# Side-chain replacements in a nanobody directed at a YozE SAM-like protein

The target was the YozE SAM-like domain-containing protein of Fictibacillus aquaticus.

Target sequence: MRLSGKWTEKMITKALADYFGSEETLPFSKEEYKELAHKVLQEWNGGENEEAFYSLVHDAVYDMLTN

Starting nanobody, numbered sequentially rather than by an antibody scheme: QVQLVESGGGSVQAGGSLRLSCAASGRTSSLLIMAWFRQAPGKERENVAVILLRSGITYYAESVKGRFTISRDNAKNTVYLQMNSLKPEDTAVYYCAAAPVVPRGIGLPEAYAYWGQGTQVTVSS

The two are predicted to dock like this:
Amino acid sequence: MRLSGKWTEKMITKALADYFGSEETLPFSKEEYKELAHKVLQEWNGGENEEAFYSLVHDAVYDMLTN
Amino acid sequence: QVQLVESGGGSVQAGGSLRLSCAASGRTSSLLIMAWFRQAPGKERENVAVILLRSGITYYAESVKGRFTISRDNAKNTVYLQMNSLKPEDTAVYYCAAAPVVPRGIGLPEAYAYWGQGTQVTVSS
Repeated sequence: MRLSGKWTEKMITKALADYFGSEETLPFSKEEYKELAHKVLQEWNGGENEEAFYSLVHDAVYDMLTN
Repeated sequence: QVQLVESGGGSVQAGGSLRLSCAASGRTSSLLIMAWFRQAPGKERENVAVILLRSGITYYAESVKGRFTISRDNAKNTVYLQMNSLKPEDTAVYYCAAAPVVPRGIGLPEAYAYWGQGTQVTVSS
């Protein structure tokens, strides 16, 4: 799996859509997506487990919503 | 247990403004999200606005975006809905809702654990 910032942003958007009900009208800036994607990729650090990657995405999204 | 009490409803002419308040009491420290919903006669209850209490993130239904503002009192367990440029279609009973989690589907009424009694807003032309 290629770990690009743009792919990670896409996964973040999908995770946020689960909370907000739609990918449209999400109240976040492009910069916020990039920053969160960077955090996820740093923590991922080239791991192999796809499930762990998506867990990191979810954790980062939930942390952003609750902190 | 959490109790929610809305106030500030009333009658106003189109173009006017109203400010609703929702005071939370009880075990309020566990709350993570509060929201305003509204229900017009014969219609389903719909989300109007949401605030995530710790992050301060807000979300609005498209029909009210730019006209309504959700906010909270930093020191109190009170959330507000400032409603400007009111239209007759904003006429509804407005309900405050809250939950101790940030749920999937934050716009869905079934996602919220606590509800107020509702306050009537009537906008006449």

All structures and changes in binding described here were computed, not measured.

## p.Gly105Ser

After p.Gly105Ser, predicted affinity was lower than that of the starting design, which remained the baseline. Gly105, in the nanobody's CDR3 loop, formed backbone-to-backbone hydrogen bonds with target Asp18 and Tyr19. Serine kept these bonds, so the contacts did not explain the decline.

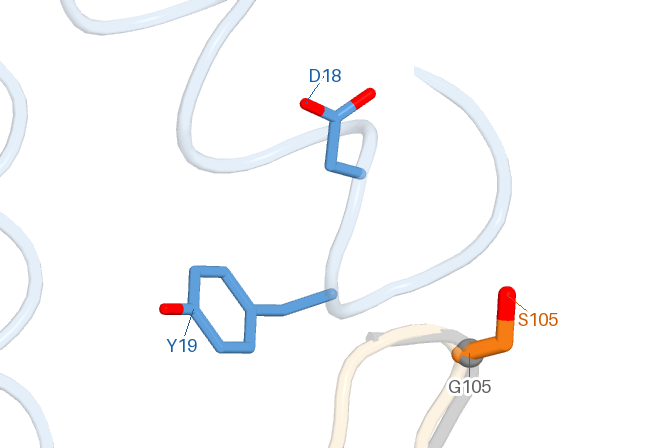
The p.Gly105Ser site beside target Asp18 and Tyr19, with the old residue in gray, the new in orange and target residues in blue. These views use one predicted model apiece and draw its polar contacts as dashes; only those that persist from model to model count as bonds in the text.

## p.Ser55Tyr/p.Thr58Tyr/p.Pro103Phe/p.Ile106Trp

The variant p.Ser55Tyr/p.Thr58Tyr/p.Pro103Phe/p.Ile106Trp was classified as strongly affinity-reducing in the prediction, and yielded no reliable complex. In the baseline, Ser55 of CDR2 hydrogen-bonded to the backbone of target Leu65. Ile106 bonded to target Tyr19 through its backbone and lay against Tyr19 and Phe20, while Thr58 and Pro103 were peripheral. Four new aromatic side chains may have crowded the interface, but none could be blamed individually.

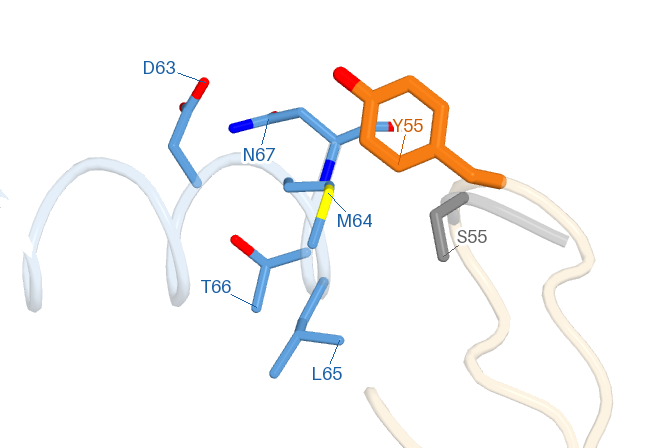
The p.Ser55Tyr site near target Met64, Leu65 and Thr66, with the variant overlaid on the baseline pose.

## p.Arg54Tyr

The replacement p.Arg54Tyr gave a nanobody predicted to bind far more loosely than the baseline. Arg54 of CDR2 had rested against target Thr66, and with tyrosine no dependable binding arrangement emerged. A long, flexible, positive side chain may have suited this edge of an acidic target better than a rigid, neutral ring.

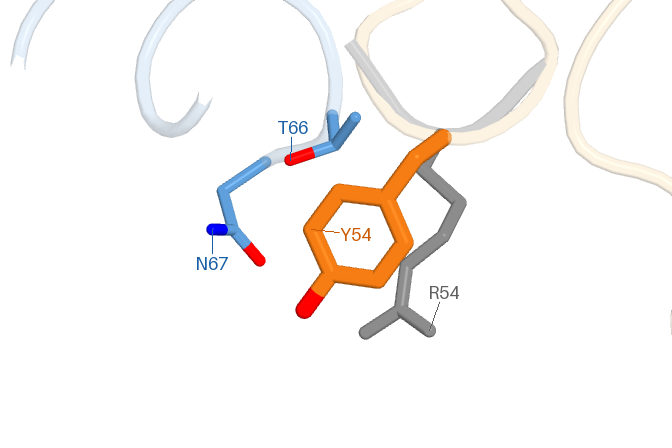
The p.Arg54Tyr site near target Thr66 and Asn67, superimposed on the baseline pose.

## p.Arg54Ser/p.Gly105Val

The pair p.Arg54Ser/p.Gly105Val amounted to a large downgrade in predicted binding, leaving the nanobody's placement uncertain. Serine lacked the reach and charge of the arginine that had met target Thr66. Valine put a branched side chain where the nanobody backbone paired with target Asp18 and Tyr19. Either could have been responsible.

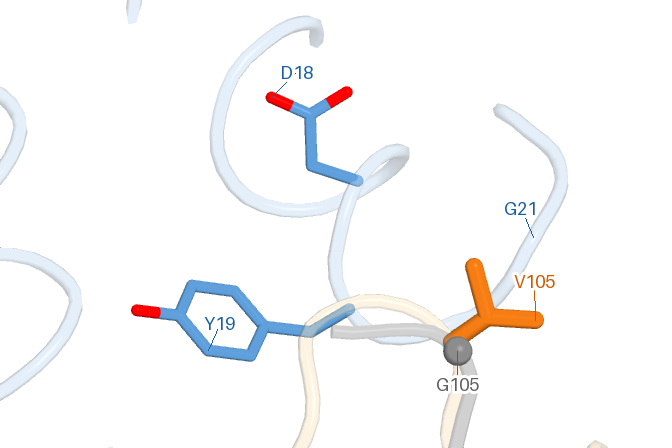
The p.Gly105Val site near target Asp18, Tyr19 and Gly21, overlaid on the baseline pose.

## p.Leu52Phe

The binding call for p.Leu52Phe was a predicted gain, and this variant became the baseline. Leu52 of CDR2 had packed against target Leu65, whereas phenylalanine reached both Leu65 and Phe20. The larger ring probably covered this hydrophobic patch more completely, outweighing the loss of a contact between nanobody Val102 and target Thr66.

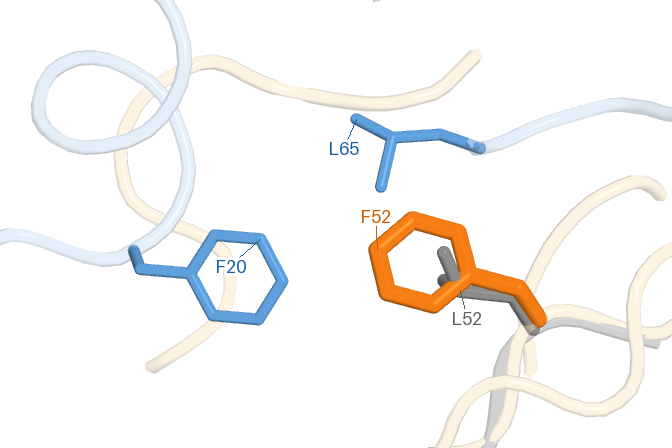
The p.Leu52Phe site with target Phe20 and Leu65.

## p.Phe52Leu/p.Ser55Lys

After p.Phe52Leu/p.Ser55Lys, computed affinity fell, and the baseline was kept. Restoring leucine surrendered the contact with target Phe20. Lys55 lay against target Asn67 but lacked serine's hydrogen bond to the Leu65 backbone.

Other contacts shifted too: nanobody Arg54 gained target Asn67, nanobody Ile57 lost target Met64, and nanobody Val102 exchanged target Tyr62 for Leu65 and Thr66. Since the reversion undid a known improvement in the prediction, it could have accounted for the decline without any harm from lysine.

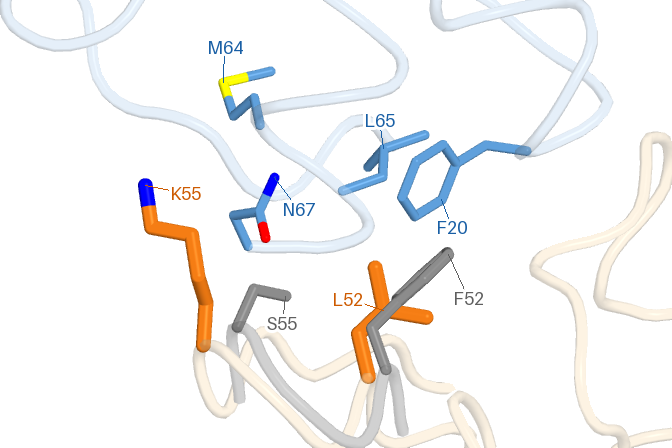
The p.Phe52Leu/p.Ser55Lys sites with target Phe20, Met64, Leu65 and Asn67.

## p.Phe52Tyr/p.Gly105Leu

Modelling classed p.Phe52Tyr/p.Gly105Leu as severely affinity-reducing and produced no trustworthy complex. Tyrosine added a hydroxyl to the ring that had lain against target Phe20 and Leu65, and burying such a group without a partner is usually costly. Leucine added bulk beside the backbone bonds to target Asp18 and Tyr19. The two effects could not be separated.

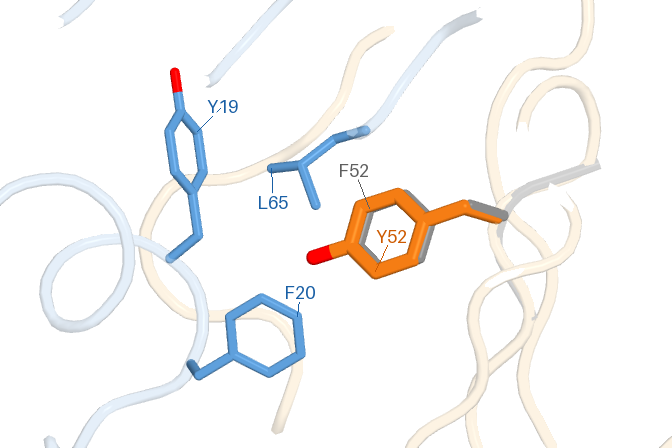
The p.Phe52Tyr site near target Tyr19, Phe20 and Leu65, placed on the baseline pose.

## p.Phe52Pro/p.Gly105Phe

With p.Phe52Pro/p.Gly105Phe, the nanobody was expected to be a much looser binder than the baseline, and its position on the target was unresolved. Proline removed the ring spanning target Phe20 and Leu65 and may also have distorted CDR2. Phenylalanine at 105 may have obstructed the close backbone approach to target Asp18 and Tyr19.

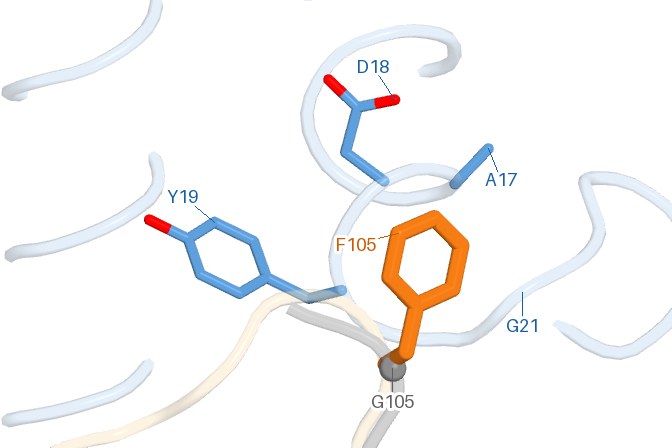
The p.Gly105Phe site near target Ala17, Asp18, Tyr19 and Gly21, overlaid on the baseline pose.

## p.Val101Asp/p.Pro103Arg

The CDR3 pair p.Val101Asp/p.Pro103Arg was an upgrade to predicted binding and was adopted as the baseline. Val101 had made no persistent contact, whereas aspartate hydrogen-bonded to target Tyr62, a natural pairing of carboxylate and phenolic hydroxyl. Arg103, like proline before it, only grazed target Tyr19. Nanobody Val102 regained target Thr66, while nanobody Arg104 lost its packing against target Tyr19. The new hydrogen bond was a plausible contributor, but neither replacement was tested alone.

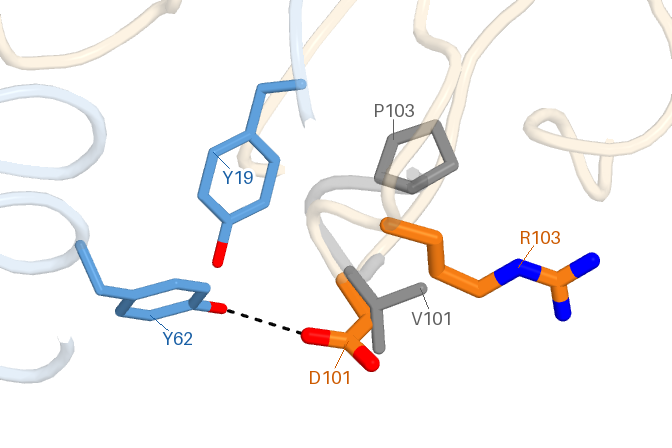
The p.Val101Asp/p.Pro103Arg sites with target Tyr19 and Tyr62.

## p.Phe52Met/p.Val102Glu

The call for p.Phe52Met/p.Val102Glu was a large predicted loss, with no convincing bound arrangement. Val102 had sat against target Tyr19, Tyr62 and Thr66, so glutamate brought a charge into largely aromatic surroundings. Methionine kept position 52 hydrophobic but lacked the flat ring that had met target Phe20 and Leu65. Both changes may have weakened nonpolar packing.

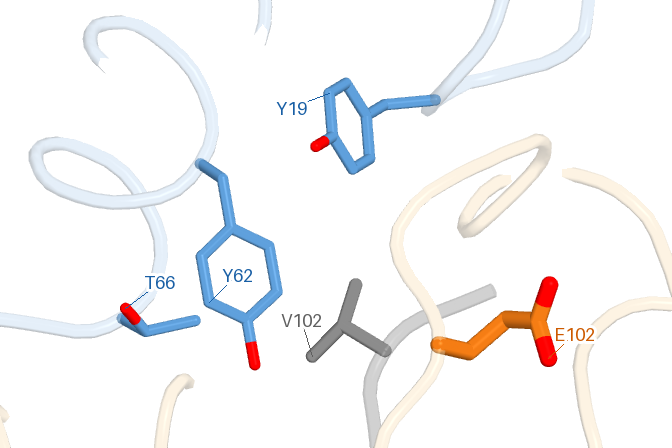
The p.Val102Glu site with target Tyr19, Tyr62 and Thr66.

## p.Asp101Tyr/p.Gly105Asp

After p.Asp101Tyr/p.Gly105Asp, predicted affinity was about the same, and the baseline stood. Tyr101 lost the hydrogen bond to target Tyr62 and found no lasting substitute, and nanobody Val102 also lost contact with that tyrosine. Asp105 preserved the backbone bonds to target Asp18 and Tyr19.

In this combination, then, neither the bond from 101 nor glycine at 105 was indispensable. The contacts did not show why these losses cost so little, and opposing effects may have cancelled.

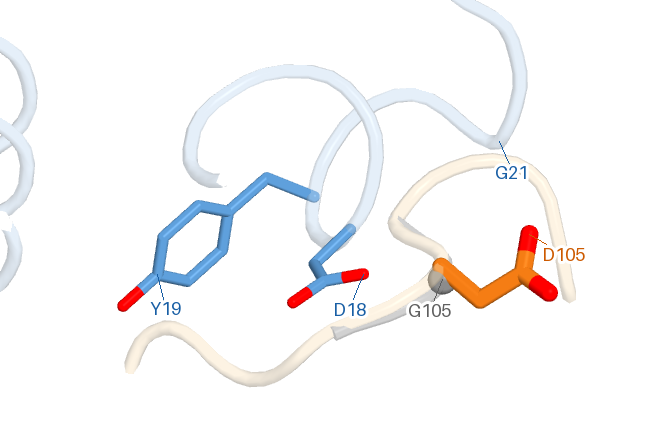
The p.Gly105Asp site with target Asp18, Tyr19 and Gly21.

## p.Ser55Tyr/p.Ile57Leu/p.Val102Met/p.Arg104Tyr

The variant p.Ser55Tyr/p.Ile57Leu/p.Val102Met/p.Arg104Tyr was predicted to be strongly affinity-reducing, and could not be placed with confidence. In CDR2, it replaced the serine bonded to target Leu65 and reshaped the isoleucine lying against target Phe28 and Leu65. In CDR3, it lengthened the valine beside target Tyr19, Tyr62 and Thr66 and removed a positive charge next to target Asp18. With both loops altered, no single cause could be assigned.

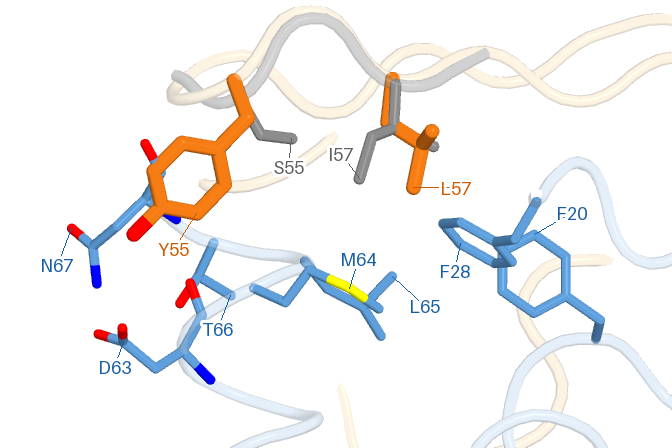
The p.Ser55Tyr/p.Ile57Leu sites near target Phe20, Phe28, Met64 and Leu65, superimposed on the baseline pose.

## p.Leu32Gln/p.Arg54Glu/p.Ile57Ser/p.Arg103Phe

The combination p.Leu32Gln/p.Arg54Glu/p.Ile57Ser/p.Arg103Phe was modelled as a far looser binder than the baseline, with no well-defined complex. Leu32 of CDR1, Arg54 and Arg103 had made only marginal contacts, but Ile57 had packed against target Phe28 and Leu65, which a small polar serine would cover poorly. Losing two positive charges and adding a negative one may also have been unfavorable against an acidic target.

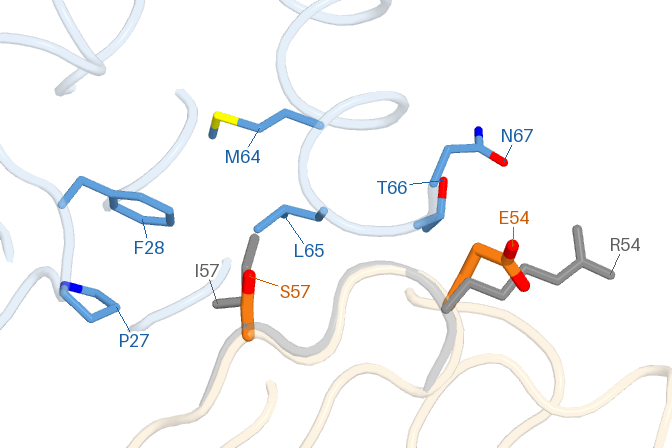
The p.Arg54Glu/p.Ile57Ser sites near target Phe28, Leu65, Thr66 and Asn67, overlaid on the baseline pose.

## p.Arg54Lys/p.Thr58Leu/p.Arg103Lys/p.Arg104Lys

The set p.Arg54Lys/p.Thr58Leu/p.Arg103Lys/p.Arg104Lys counted as an upgrade in computed binding, and all four replacements entered the baseline. Arg104 had by then only rested against target Asp18, whereas Lys104 formed a salt bridge with it and also packed against target Tyr19. Lys54 settled against target Thr66, which arginine had been merely brushing. Leu58 and Lys103 remained at the fringe, near target Pro27 and Tyr19 respectively.

Lysine kept the positive charge with a smaller end group, which may have fitted more easily at 54 and 104. The gain could be credited only to the set.

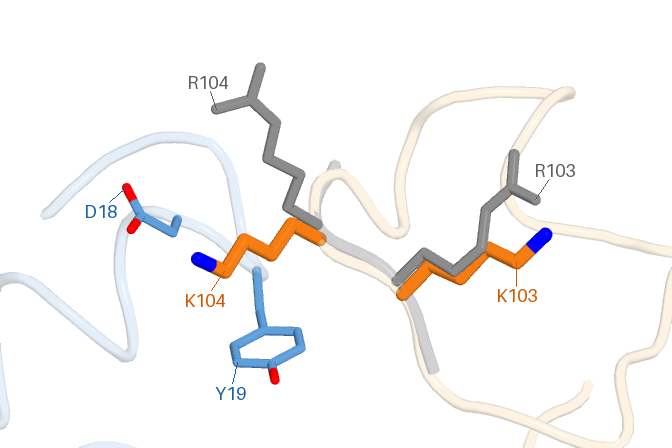
The p.Arg103Lys/p.Arg104Lys sites with target Asp18 and Tyr19.

## p.Asp101Glu/p.Lys103Pro/p.Lys104Pro/p.Ile106Val

The binding call for p.Asp101Glu/p.Lys103Pro/p.Lys104Pro/p.Ile106Val was a predicted loss, so the variant was set aside. Pro104 still touched target Asp18 but lost both the salt bridge and the packing against target Tyr19. Glu101, one methylene longer than aspartate, did not keep the bond to target Tyr62. Val106 preserved isoleucine's contacts with target Tyr19 and Phe20, and position 103 stayed marginal. The lost polar interactions offered a likely explanation, although consecutive prolines may also have constrained CDR3.

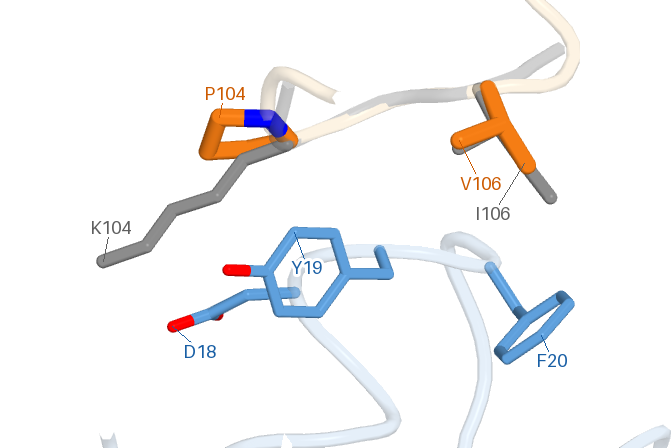
The p.Lys104Pro/p.Ile106Val sites with target Asp18, Tyr19 and Phe20.

## p.Phe52Ile/p.Lys54Val

After p.Phe52Ile/p.Lys54Val, predicted affinity was much lower than the baseline's. Like leucine earlier, Ile52 reached target Leu65 but not Phe20. Val54 packed against target Thr66 and Asn67 but carried no charge. The result fitted a preference for phenylalanine at 52 and a long basic side chain at 54, without showing which mattered more.

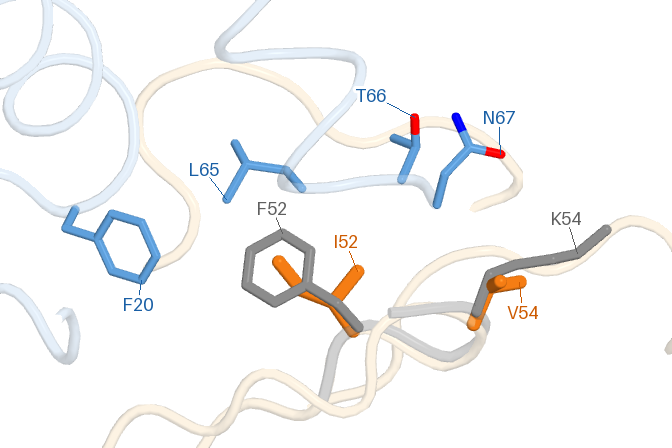
The p.Phe52Ile/p.Lys54Val sites with target Phe20, Leu65, Thr66 and Asn67.

## p.Leu58Phe/p.Tyr59Lys

The CDR2 variant p.Leu58Phe/p.Tyr59Lys was classified as roughly affinity-neutral in the model and was not carried forward. Phe58 made only glancing contact with target Phe20 and Pro27. Lys59 kept tyrosine's packing against target Phe20, presumably through its methylene chain, but lost target Thr25. Target Tyr62 exchanged its hydrogen bond with nanobody Asp101 for one with the backbone of nanobody Val102, which may have kept the balance.

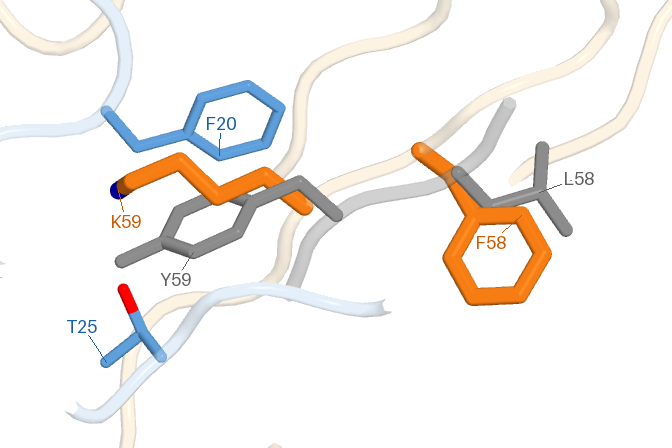
The p.Leu58Phe/p.Tyr59Lys sites with target Phe20 and Thr25.

## p.Ser55Arg

With p.Ser55Arg, the nanobody was predicted to bind about as tightly as the baseline, which was retained. Serine had hydrogen-bonded to the backbone of target Leu65. Arginine bonded instead to the backbone of target Met64 and lay against Met64 and Asn67, while nanobody Val102 gained contact with target Leu65. The added packing brought no clear benefit, perhaps because immobilizing a long side chain carries a cost.

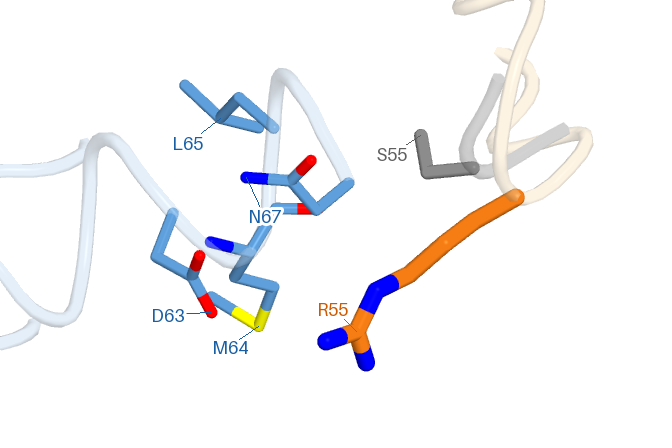
The p.Ser55Arg site with target Asp63, Met64, Leu65 and Asn67.

## The resulting design

The best design differed from the start by p.Leu52Phe/p.Arg54Lys/p.Thr58Leu/p.Val101Asp/p.Pro103Lys/p.Arg104Lys. It was predicted to bind far better, and its interface was modelled with confidence.

Its sequence: QVQLVESGGGSVQAGGSLRLSCAASGRTSSLLIMAWFRQAPGKERENVAVIFLKSGILYYAESVKGRFTISRDNAKNTVYLQMNSLKPEDTAVYYCAAAPDVKKGIGLPEAYAYWGQGTQVTVSS

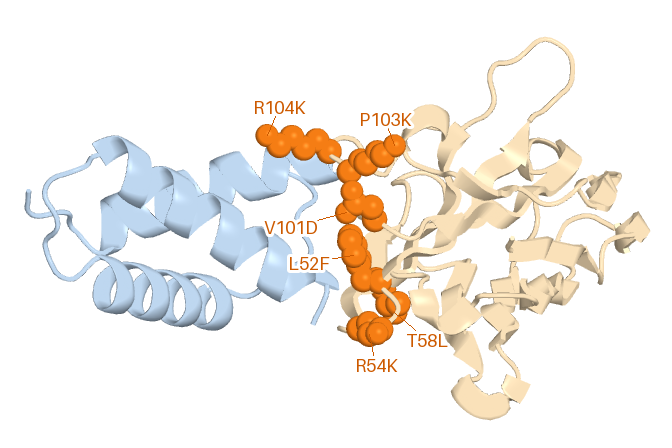
The whole final complex, with the target in pale blue, the nanobody in pale orange and side chains that differ from the start as orange spheres.

## What the predictions favored

The predictions favored hydrophobic cover for target Phe20, Phe28, Met64 and Leu65, supplied by nanobody Phe52 and Ile57, with Tyr59 alongside. Phenylalanine at 52 was the only replacement shown to help on its own. Nearby, position 54 did best with a long basic side chain against target Thr66, and position 55 accepted serine or arginine as a donor to the target backbone.

In CDR3, the favored arrangement paired the backbone of nanobody Gly105 with target Asp18 and Tyr19, and that of nanobody Ile106 with Tyr19. Around these bonds, compact hydrophobic side chains at 102 and 106 met the target's aromatic residues, and lysine at 104 complemented target Asp18. Aspartate at 101 offered a hydrogen bond to target Tyr62, though comparable variants lacked it. Nanobody positions 58 and 103 made little direct contact.

The predictions argued directly against tyrosine at 54, serine at 105 and a return to leucine at 52. Other replacements of Phe52, bulky hydrophobic residues at 105, a charge at 102, a small polar residue at 57 and loss of the positive charge at 104 appeared only in unfavorable combinations, so they warranted caution without being individually excluded.